Designing a minibinder for FliW

The target is the flagellar assembly factor FliW from Cohnella.

Target sequence: MIVQTANFGDIEVDENNLYLFEGGLPGFEESQRFILVNVEGNPSFNYLQSADQPDLVFVLADPFAFFSDYEFDLSDAMMRELALDGQNDVSVRVILNARQGLREATANLTAPLVFNTKKQLGKQIILGQSSYSTRHRLFPAAAGAAKGE

Starting minibinder: MKIVRDSEEYLESLVERFKDIADDVKEEYERFKEEFDEESRELLDEYFEKAYEAKRRGDDKKFVKYMSMILLGLLLGGSWGVVVRFLRRYFR

Modelled complex:
């Protein structure tokens, strides 16, 4: 299928990468059809492009690739909403923010996007009682801070 | 249902994938590095050094982490022209 995008021009995408976000995303409820745009050779991130709004795109990352201890629970209600019956068809991404430049890039670990890859459904889950950060830094503080870790 | 992805099989698949592409990714970065600002180039150069050191040591978890951060940095720090080239190259 051809998807119009503000940033990439018209791109041809596989219809198997089209996901329905019923009710959209928080703050973007009118966008319900999203394309998960894969980059060959990079399993750790994607773009999430709205098929309804050409200027709406998110940069996503696989949180488990850079934060291996990441975990959360899906309630039975969320599993039913996503039509999930196990872990085999689940994909997880988090939204990145790099508006302040690469060194200041952050990931929102409190609100993962959960995808049913078989049914092609998606939802942003808000982890209300998590100790995770909405602005988790991808790159540690600059060397001038003189703090190791 | 608890969601986690810390399986040995997942790590092994990423290690093999990243070992296959690491040299190509570095070569591509060197070809287009002038399209990144100085701070981004310094950051990416640092993480390439870390990734290859981890590869030499056989530290698979660090190798995957550093390669993932490099790939994120290439797409987040690149100009839109760089991003379009990556999409056309891998996406057609």
């Amino acid at each position: 299928m051809i998807v119009q995008t503000a940033n990439f021009g018209d791109i041809e995408v596989d219809e198997n990468n089209l996901y329905l976000f019923e009710g959209g995303l928080p703050g973007f409820e009118e966008s319900q059809r999203f394309i998960l745009v894969n980059v060959e050779g990079n399993p750790s991130f994607n773009y999430l492009q709205s098929a309804d709004q050409p200027d709406l795109v998110f940069v996503l990352a696989d949180p488990f690739a850079f934060f291996s201890d990441y975990e959360f629970d899906l309630s039975d209600a969320m599993m039913r909403e996503l039509a999930l019956d196990g872990q085999n068809d689940v994909s997880v991404r988090v939204i990145l923010n790099a508006r302040q430049g690469l060194r200041e890039a952050t990931a929102n670990l409190t609100a993962p996007l959960v995808f049913n890859t078989k049914k092609q459904l998606g939802k942003q889950i808000i982890l209300g009682q998590s100790s995770y950060s909405t602005r988790h830094r991808l790159f540690p503080a600059a060397a001038g801070a003189a703090k190791g870790e | 249902m608890k969601i986690v992805r810390d399986s040995e099989e997942y790590l092994e698949s990423l290690v093999e994938r990243f070992k296959d592409i690491a040299d190509d990714v570095k070569e591509e970065y060197e070809r287009f590095k002038e399209e990144f600002d100085e701070e981004s180039r310094e950051l990416l150069d640092e993480y390439f050094e870390k990734a290859y050191e981890a590869k030499r040591r056989g530290d698979d978890k660090k190798f995957v982490k550093y390669m993932s951060m490099i790939l994120l940095g290439l797409l987040l720090g690149g100009s839109w022209g760089v991003v379009v080239r990556f999409l056309r190259r891998y996406f057609r």

All structures and effects described here come from computational predictions of the binding interface, not from measurements.

1. What do R17Y, V83W and L87I do to the starting binder? R17 touches target P43, while V83 and L87 lie against target F8 and Y47, with L87 also reaching V39. Predicted affinity falls, and the starting design remains the running best. The mutant has no reliably predicted binding position, so its contacts cannot explain the loss.

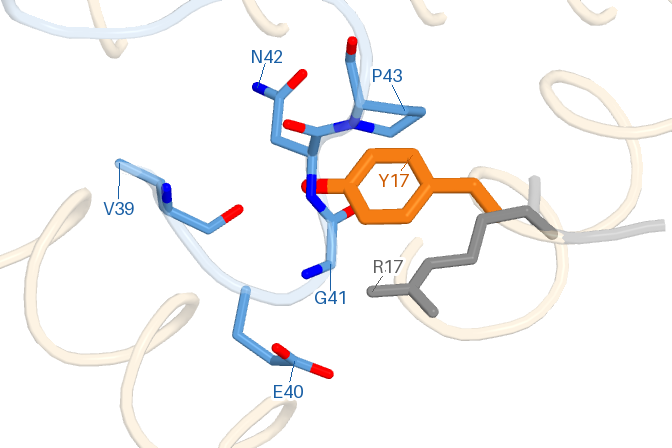
R17Y is overlaid on the starting pose near target G41, N42 and P43, with the old side chain gray, the new one orange and target residues blue. The close-ups each come from a single predicted structure, whose polar contacts are dashed; some don't hold up in repeat predictions, and the text doesn't count them.

2. How does the binder respond to R17K, L71H and G77D? R17 meets target P43, L71 rests against target N42 and F45, and G77 grazes target L102. Predicted affinity is essentially unchanged, and the substitutions are not kept. K17 and H71 retain the same partners and D77 finds no lasting one, which may explain why little changes.

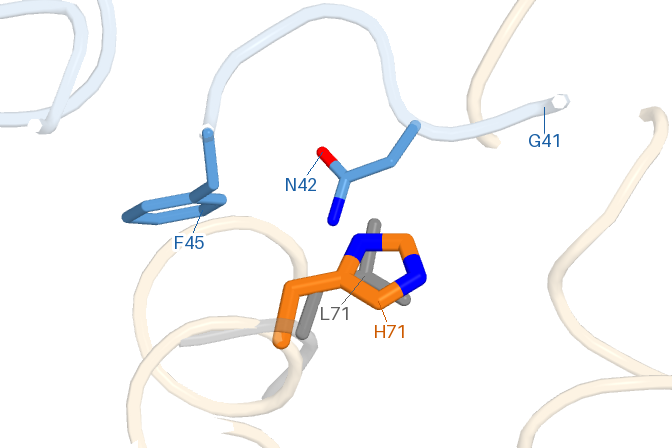
L71H is shown with target G41, N42 and F45.

3. What happens with I3R, D6M and Y10E? I3 lies against target F72 and L74 and shares a backbone hydrogen bond with F72. D6 brushes target S68, while Y10 hydrogen-bonds to target D62 and touches F64. Predicted affinity rises, making this the running best. The binder shifts: R3 forms salt bridges with target E71 and D73, M6 meets target F64 and S68, and E10 has no stable partner. Backbone bonds to target L74 and F72 pass to binder K2 and V4. The shift probably helps by pairing a positive side chain with an acidic patch while V4 takes over the hydrophobic site.

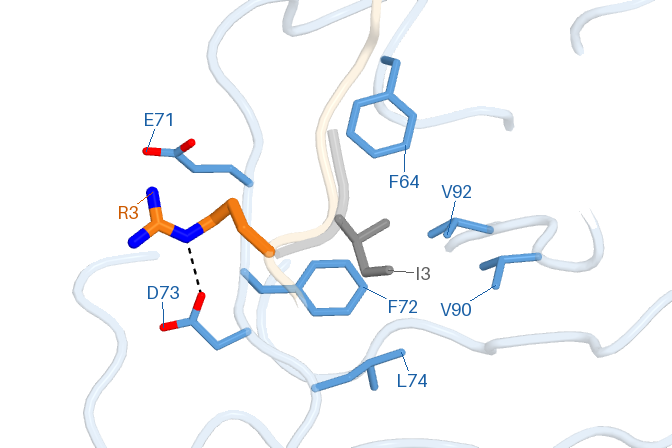
I3R is shown with target E71, F72, D73 and L74.

4. What follows from V4R, M69F and F91I? V4 sits against target F64, F72 and L74, M69 touches target F66 and F139, and F91 has no consistent partner. This mutant is expected to be a weaker binder and is set aside. F69 adds target L138 and I91 reaches target I11, but R4 trades F64 for V90 and brings a charge among hydrophobic residues, a plausible cost.

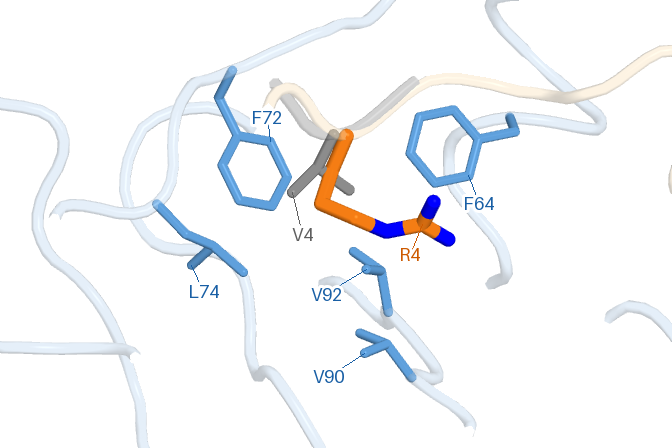
V4R is shown with target F64, F72, L74 and V90.

5. How do R3E, L14D and R17S fare? R3 pairs with target E71 and D73, L14 skims target P43, D62 and A65, and R17 touches P43. Predicted affinity falls sharply, so the running best stands. No dependable pose emerges. E3 might be repelled by the acidic patch, and D14 might unsettle the first helix, but neither idea can be checked against contacts.

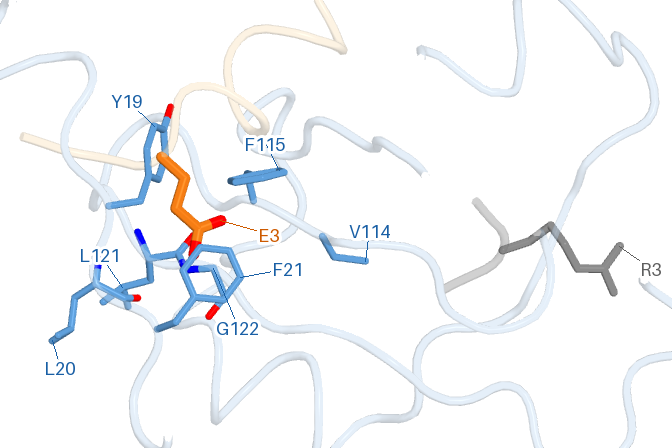
R3E is overlaid on the earlier pose, with target Y19, L20, F21 and V114 among the residues drawn.

6. What is the effect of V4F, L43I and M69K? V4 contacts target F64, F72 and L74. L43, in the second helix, meets target L102 and F139, and M69, in the third, meets target F66 and F139. The substitutions are predicted to stabilize the complex, and all join the running best. F4 leaves F64 but gains target M79 and V90, and I43 adds target R103. K69 keeps both partners, adds target L138 and hydrogen-bonds to its backbone. Fuller hydrophobic packing and the new bond may both contribute.

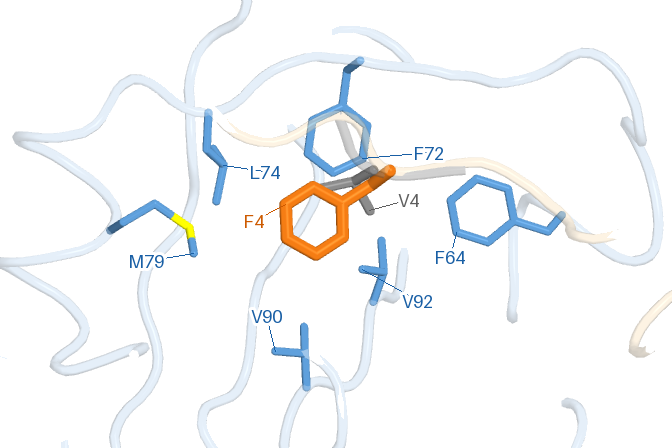
V4F is shown with target F72, L74, M79 and V90.

7. What comes of M1T, K62Y and G73S? M1 touches target D73 and S75, and its backbone bonds to target D76. K62 has no regular partner, and G73 lies just within reach of target L102 and F139. The mutant is expected to be a much weaker binder and is dropped. T1 keeps only the D76 bond, Y62 stays unengaged, and S73 presses against L102. Binder K2 loses its bond to target Q87, and binder K69 its packing with target L138. Crowding by S73 is possible, but the contacts do not clearly explain so large a loss.

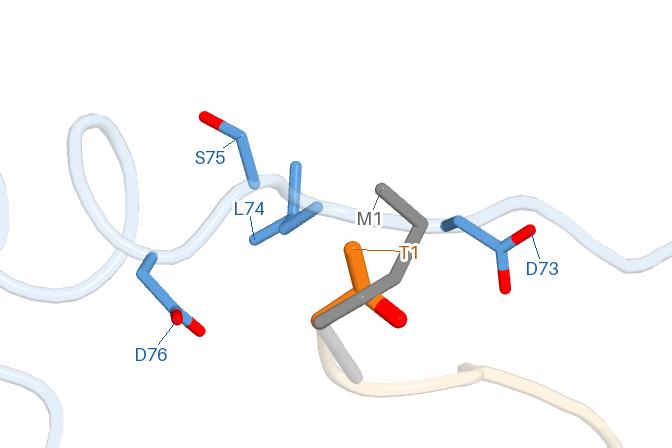
M1T is shown with target D73, S75 and D76.

8. Where do F4I, K61L and K69M lead? F4 nestles among target F72, L74, M79 and V90, K61 grazes target S68, and K69 bonds to the target's L138 backbone. Predicted affinity falls steeply, and none is kept. L61 still only grazes S68. I4 regains target F64 but loses M79 and V90, and M69 cannot make lysine's hydrogen bond. Either loss could matter.

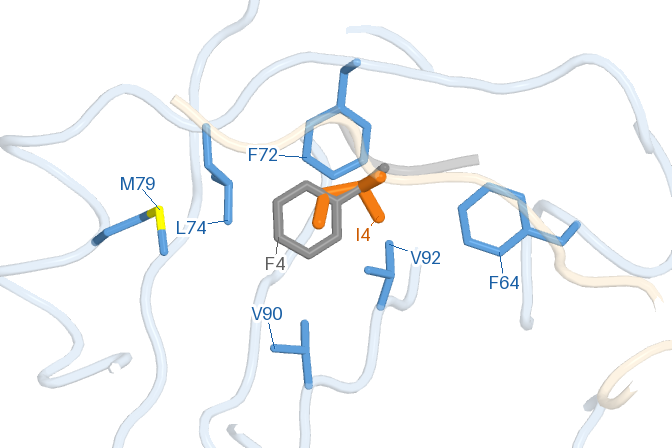
F4I is shown with target F64, F72, M79 and V90.

9. What do M1S, K2P and K65A change? M1 contacts target D73, S75 and D76. K2 bonds to target Q87 and the L74 backbone and touches M79, while K65 rests on target F66. The result is expected to be a stronger binder and becomes the running best. S1 now bonds to the L74 backbone, P2 keeps its own bond there and its contacts with M79 and Q87, and A65 still meets F66. Binder R3 and E39 gain hydrogen bonds to target Q87 and R103, respectively. Proline may stiffen the N-terminal loop in its bound shape.

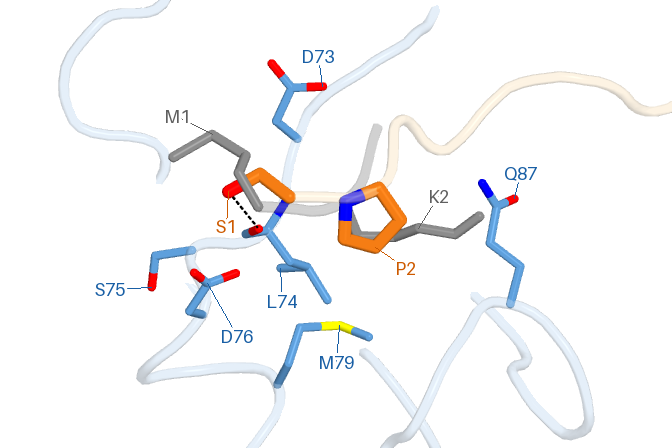
K2P and M1S are shown with target L74, M79 and Q87.

10. How do I43M, L72Y and F91Y compare? I43 touches target L102, R103 and F139, L72 touches target F45, F66 and L96, and F91 touches target V39. Predicted affinity holds about level, and the running best is retained. Y72 adds target V59 and L138, while M43 loses L102 and Y91 loses V39. Gains and losses may cancel.

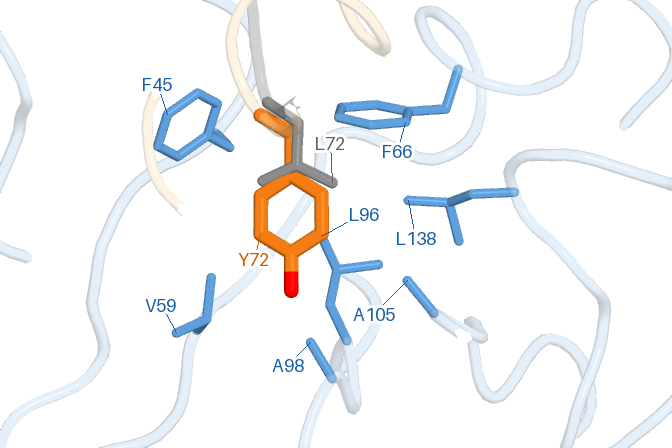
L72Y is shown with target F45, V59, F66, L96 and L138.

11. What happens with F4W, K50E and Y90H? F4 contacts target F72, L74, M79, Q87 and V90, K50 bonds to the target's K147 backbone, and Y90 brushes target V39 and E40. These substitutions are predicted to destabilize the complex greatly and are discarded. W4 keeps those partners and adds target D73, but binder P2 loses its bond to L74, and E50 and H90 disengage. The larger ring may displace the loop, although the other losses could also count.

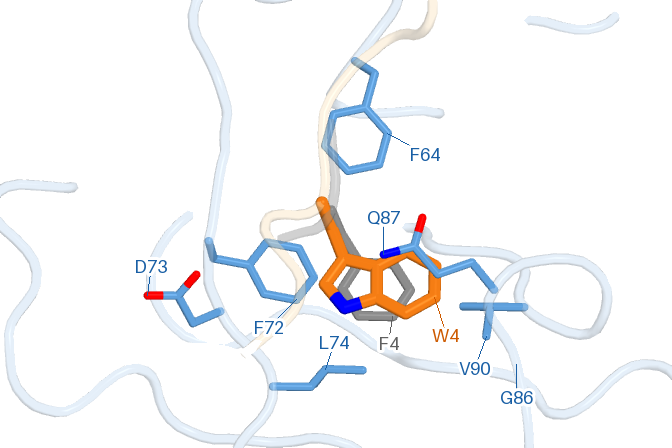
F4W is shown with target F72, D73, L74 and Q87.

12. What about F4I, K69P and F91M? F4 occupies the hydrophobic site by target F72, K69 contacts target F66, L138 and F139, and F91 meets target V39. Predicted affinity falls, leaving the running best in place. The pose moves, I4 loses target M79 and V90, P69 loses F66 and the L138 bond, and M91 lets go. Isoleucine probably underfills the site, and proline may distort the third helix.

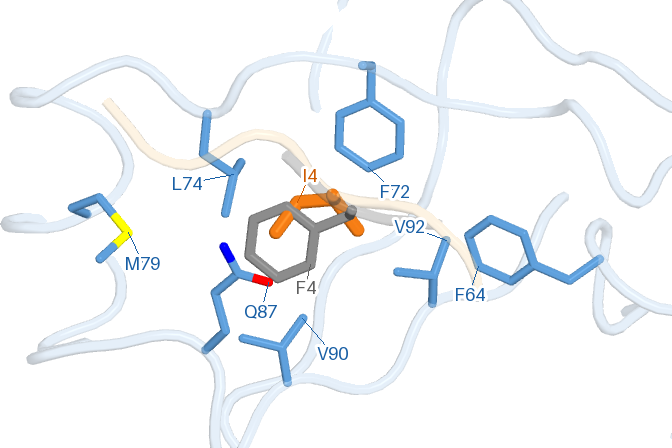
F4I is shown with target F72, L74, M79, Q87 and V90.

13. How do F4L, K69T and F91Y perform? F4 reaches target M79 and V90, K69 spans target F66, L138 and F139, and F91 touches target V39. A weaker binder is expected, so nothing carries forward. In a shifted pose, L4 keeps V90 but misses M79, T69 retains only F139, and Y91 has no firm contact. Shorter reach at positions 4 and 69 is a likely cause.

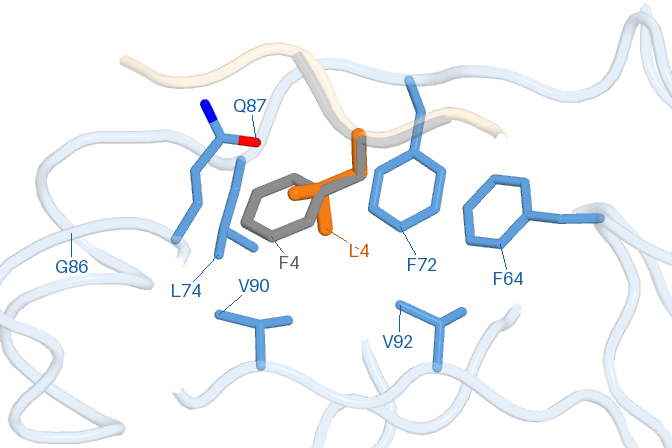
F4L is shown with target F72, L74, Q87 and V90.

14. What results from R3S, A65D and Y90H? R3 forms salt bridges with target E71 and D73, A65 touches target F66, and Y90 skims target V39 and E40. Predicted affinity falls a long way, and the mutant is dropped. S3 hydrogen-bonds to D73 but loses both salt bridges, D65 puts a charge against F66, and H90 disengages. Binder L72 also loses F66. Lost charge pairing and disturbed hydrophobic packing may share the blame.

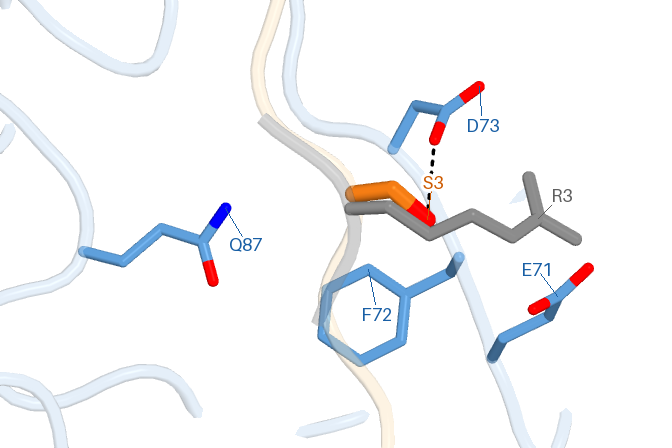
R3S is shown with target E71, D73 and Q87.

15. What do S1H, R3K and F4Y do? S1 bonds to the target's L74 backbone, R3 pairs with target E71 and D73, and F4 sits between target F72 and M79. They are predicted to destabilize the complex and are not adopted. K3 preserves both salt bridges, but H1 swaps its hydrogen bond for contacts with target D73, L74 and S75. Y4 loses M79, and binder P2 loses its L74 bond. Extra bulk or tyrosine's hydroxyl may unseat the loop.

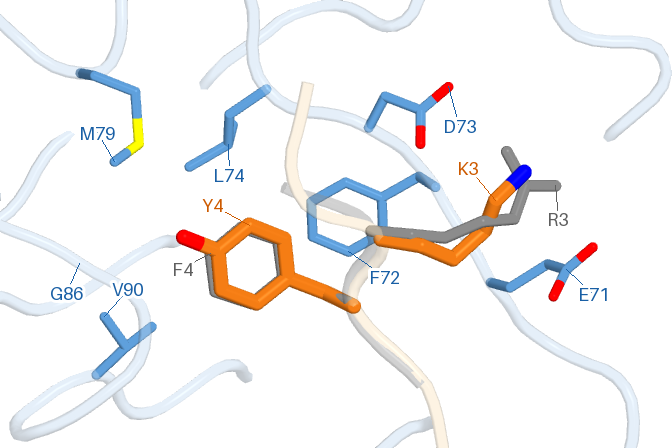
F4Y and R3K are shown with target E71, F72, D73 and M79.

The best design overall is mutant 9, which is expected to be a much stronger binder than the start. It carries M1S, K2P, I3R, V4F, D6M, Y10E, L43I, K65A and M69K.

Final sequence: SPRFRMSEEELESLVERFKDIADDVKEEYERFKEEFDEESREILDEYFEKAYEAKRRGDDKKFVAYMSKILLGLLLGGSWGVVVRFLRRYFR

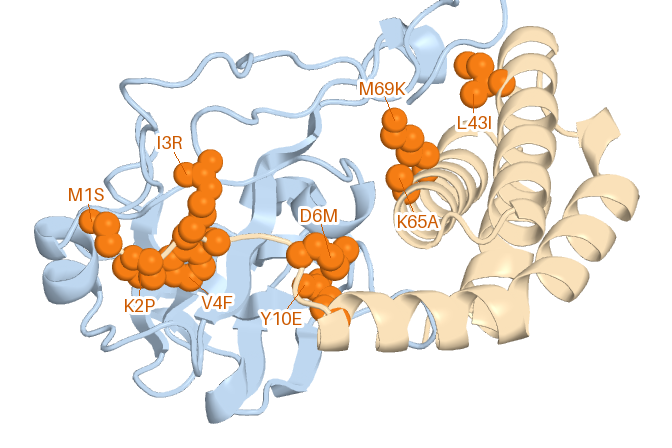
The final complex shows the target in pale blue, the binder in pale orange and the changed side chains as orange spheres.

Because substitutions came in groups, the preferences at single positions are inferences. The predictions favor an N-terminal loop that hydrogen-bonds to the backbone of target F72 and L74. Serine and proline suit binder positions 1 and 2, and arginine at 3 complements target E71 and D73. Phenylalanine at 4 fits among target F72, L74, M79 and V90; no mutant with a smaller, larger or more polar residue there improves on it.

Along the helices, the predictions favor hydrophobic side chains at binder positions 43 and 72, facing target F139 and F45, and alanine at 65 against target F66. Lysine suits position 69, where its long chain lies along target F66 and F139 and its tip can bond to the L138 backbone. Avoid losing the positive charge at 3, adding charge at 4, placing an acid at 65 or shortening 69. Y90H also warrants caution, since both mutants carrying it show large falls in predicted affinity.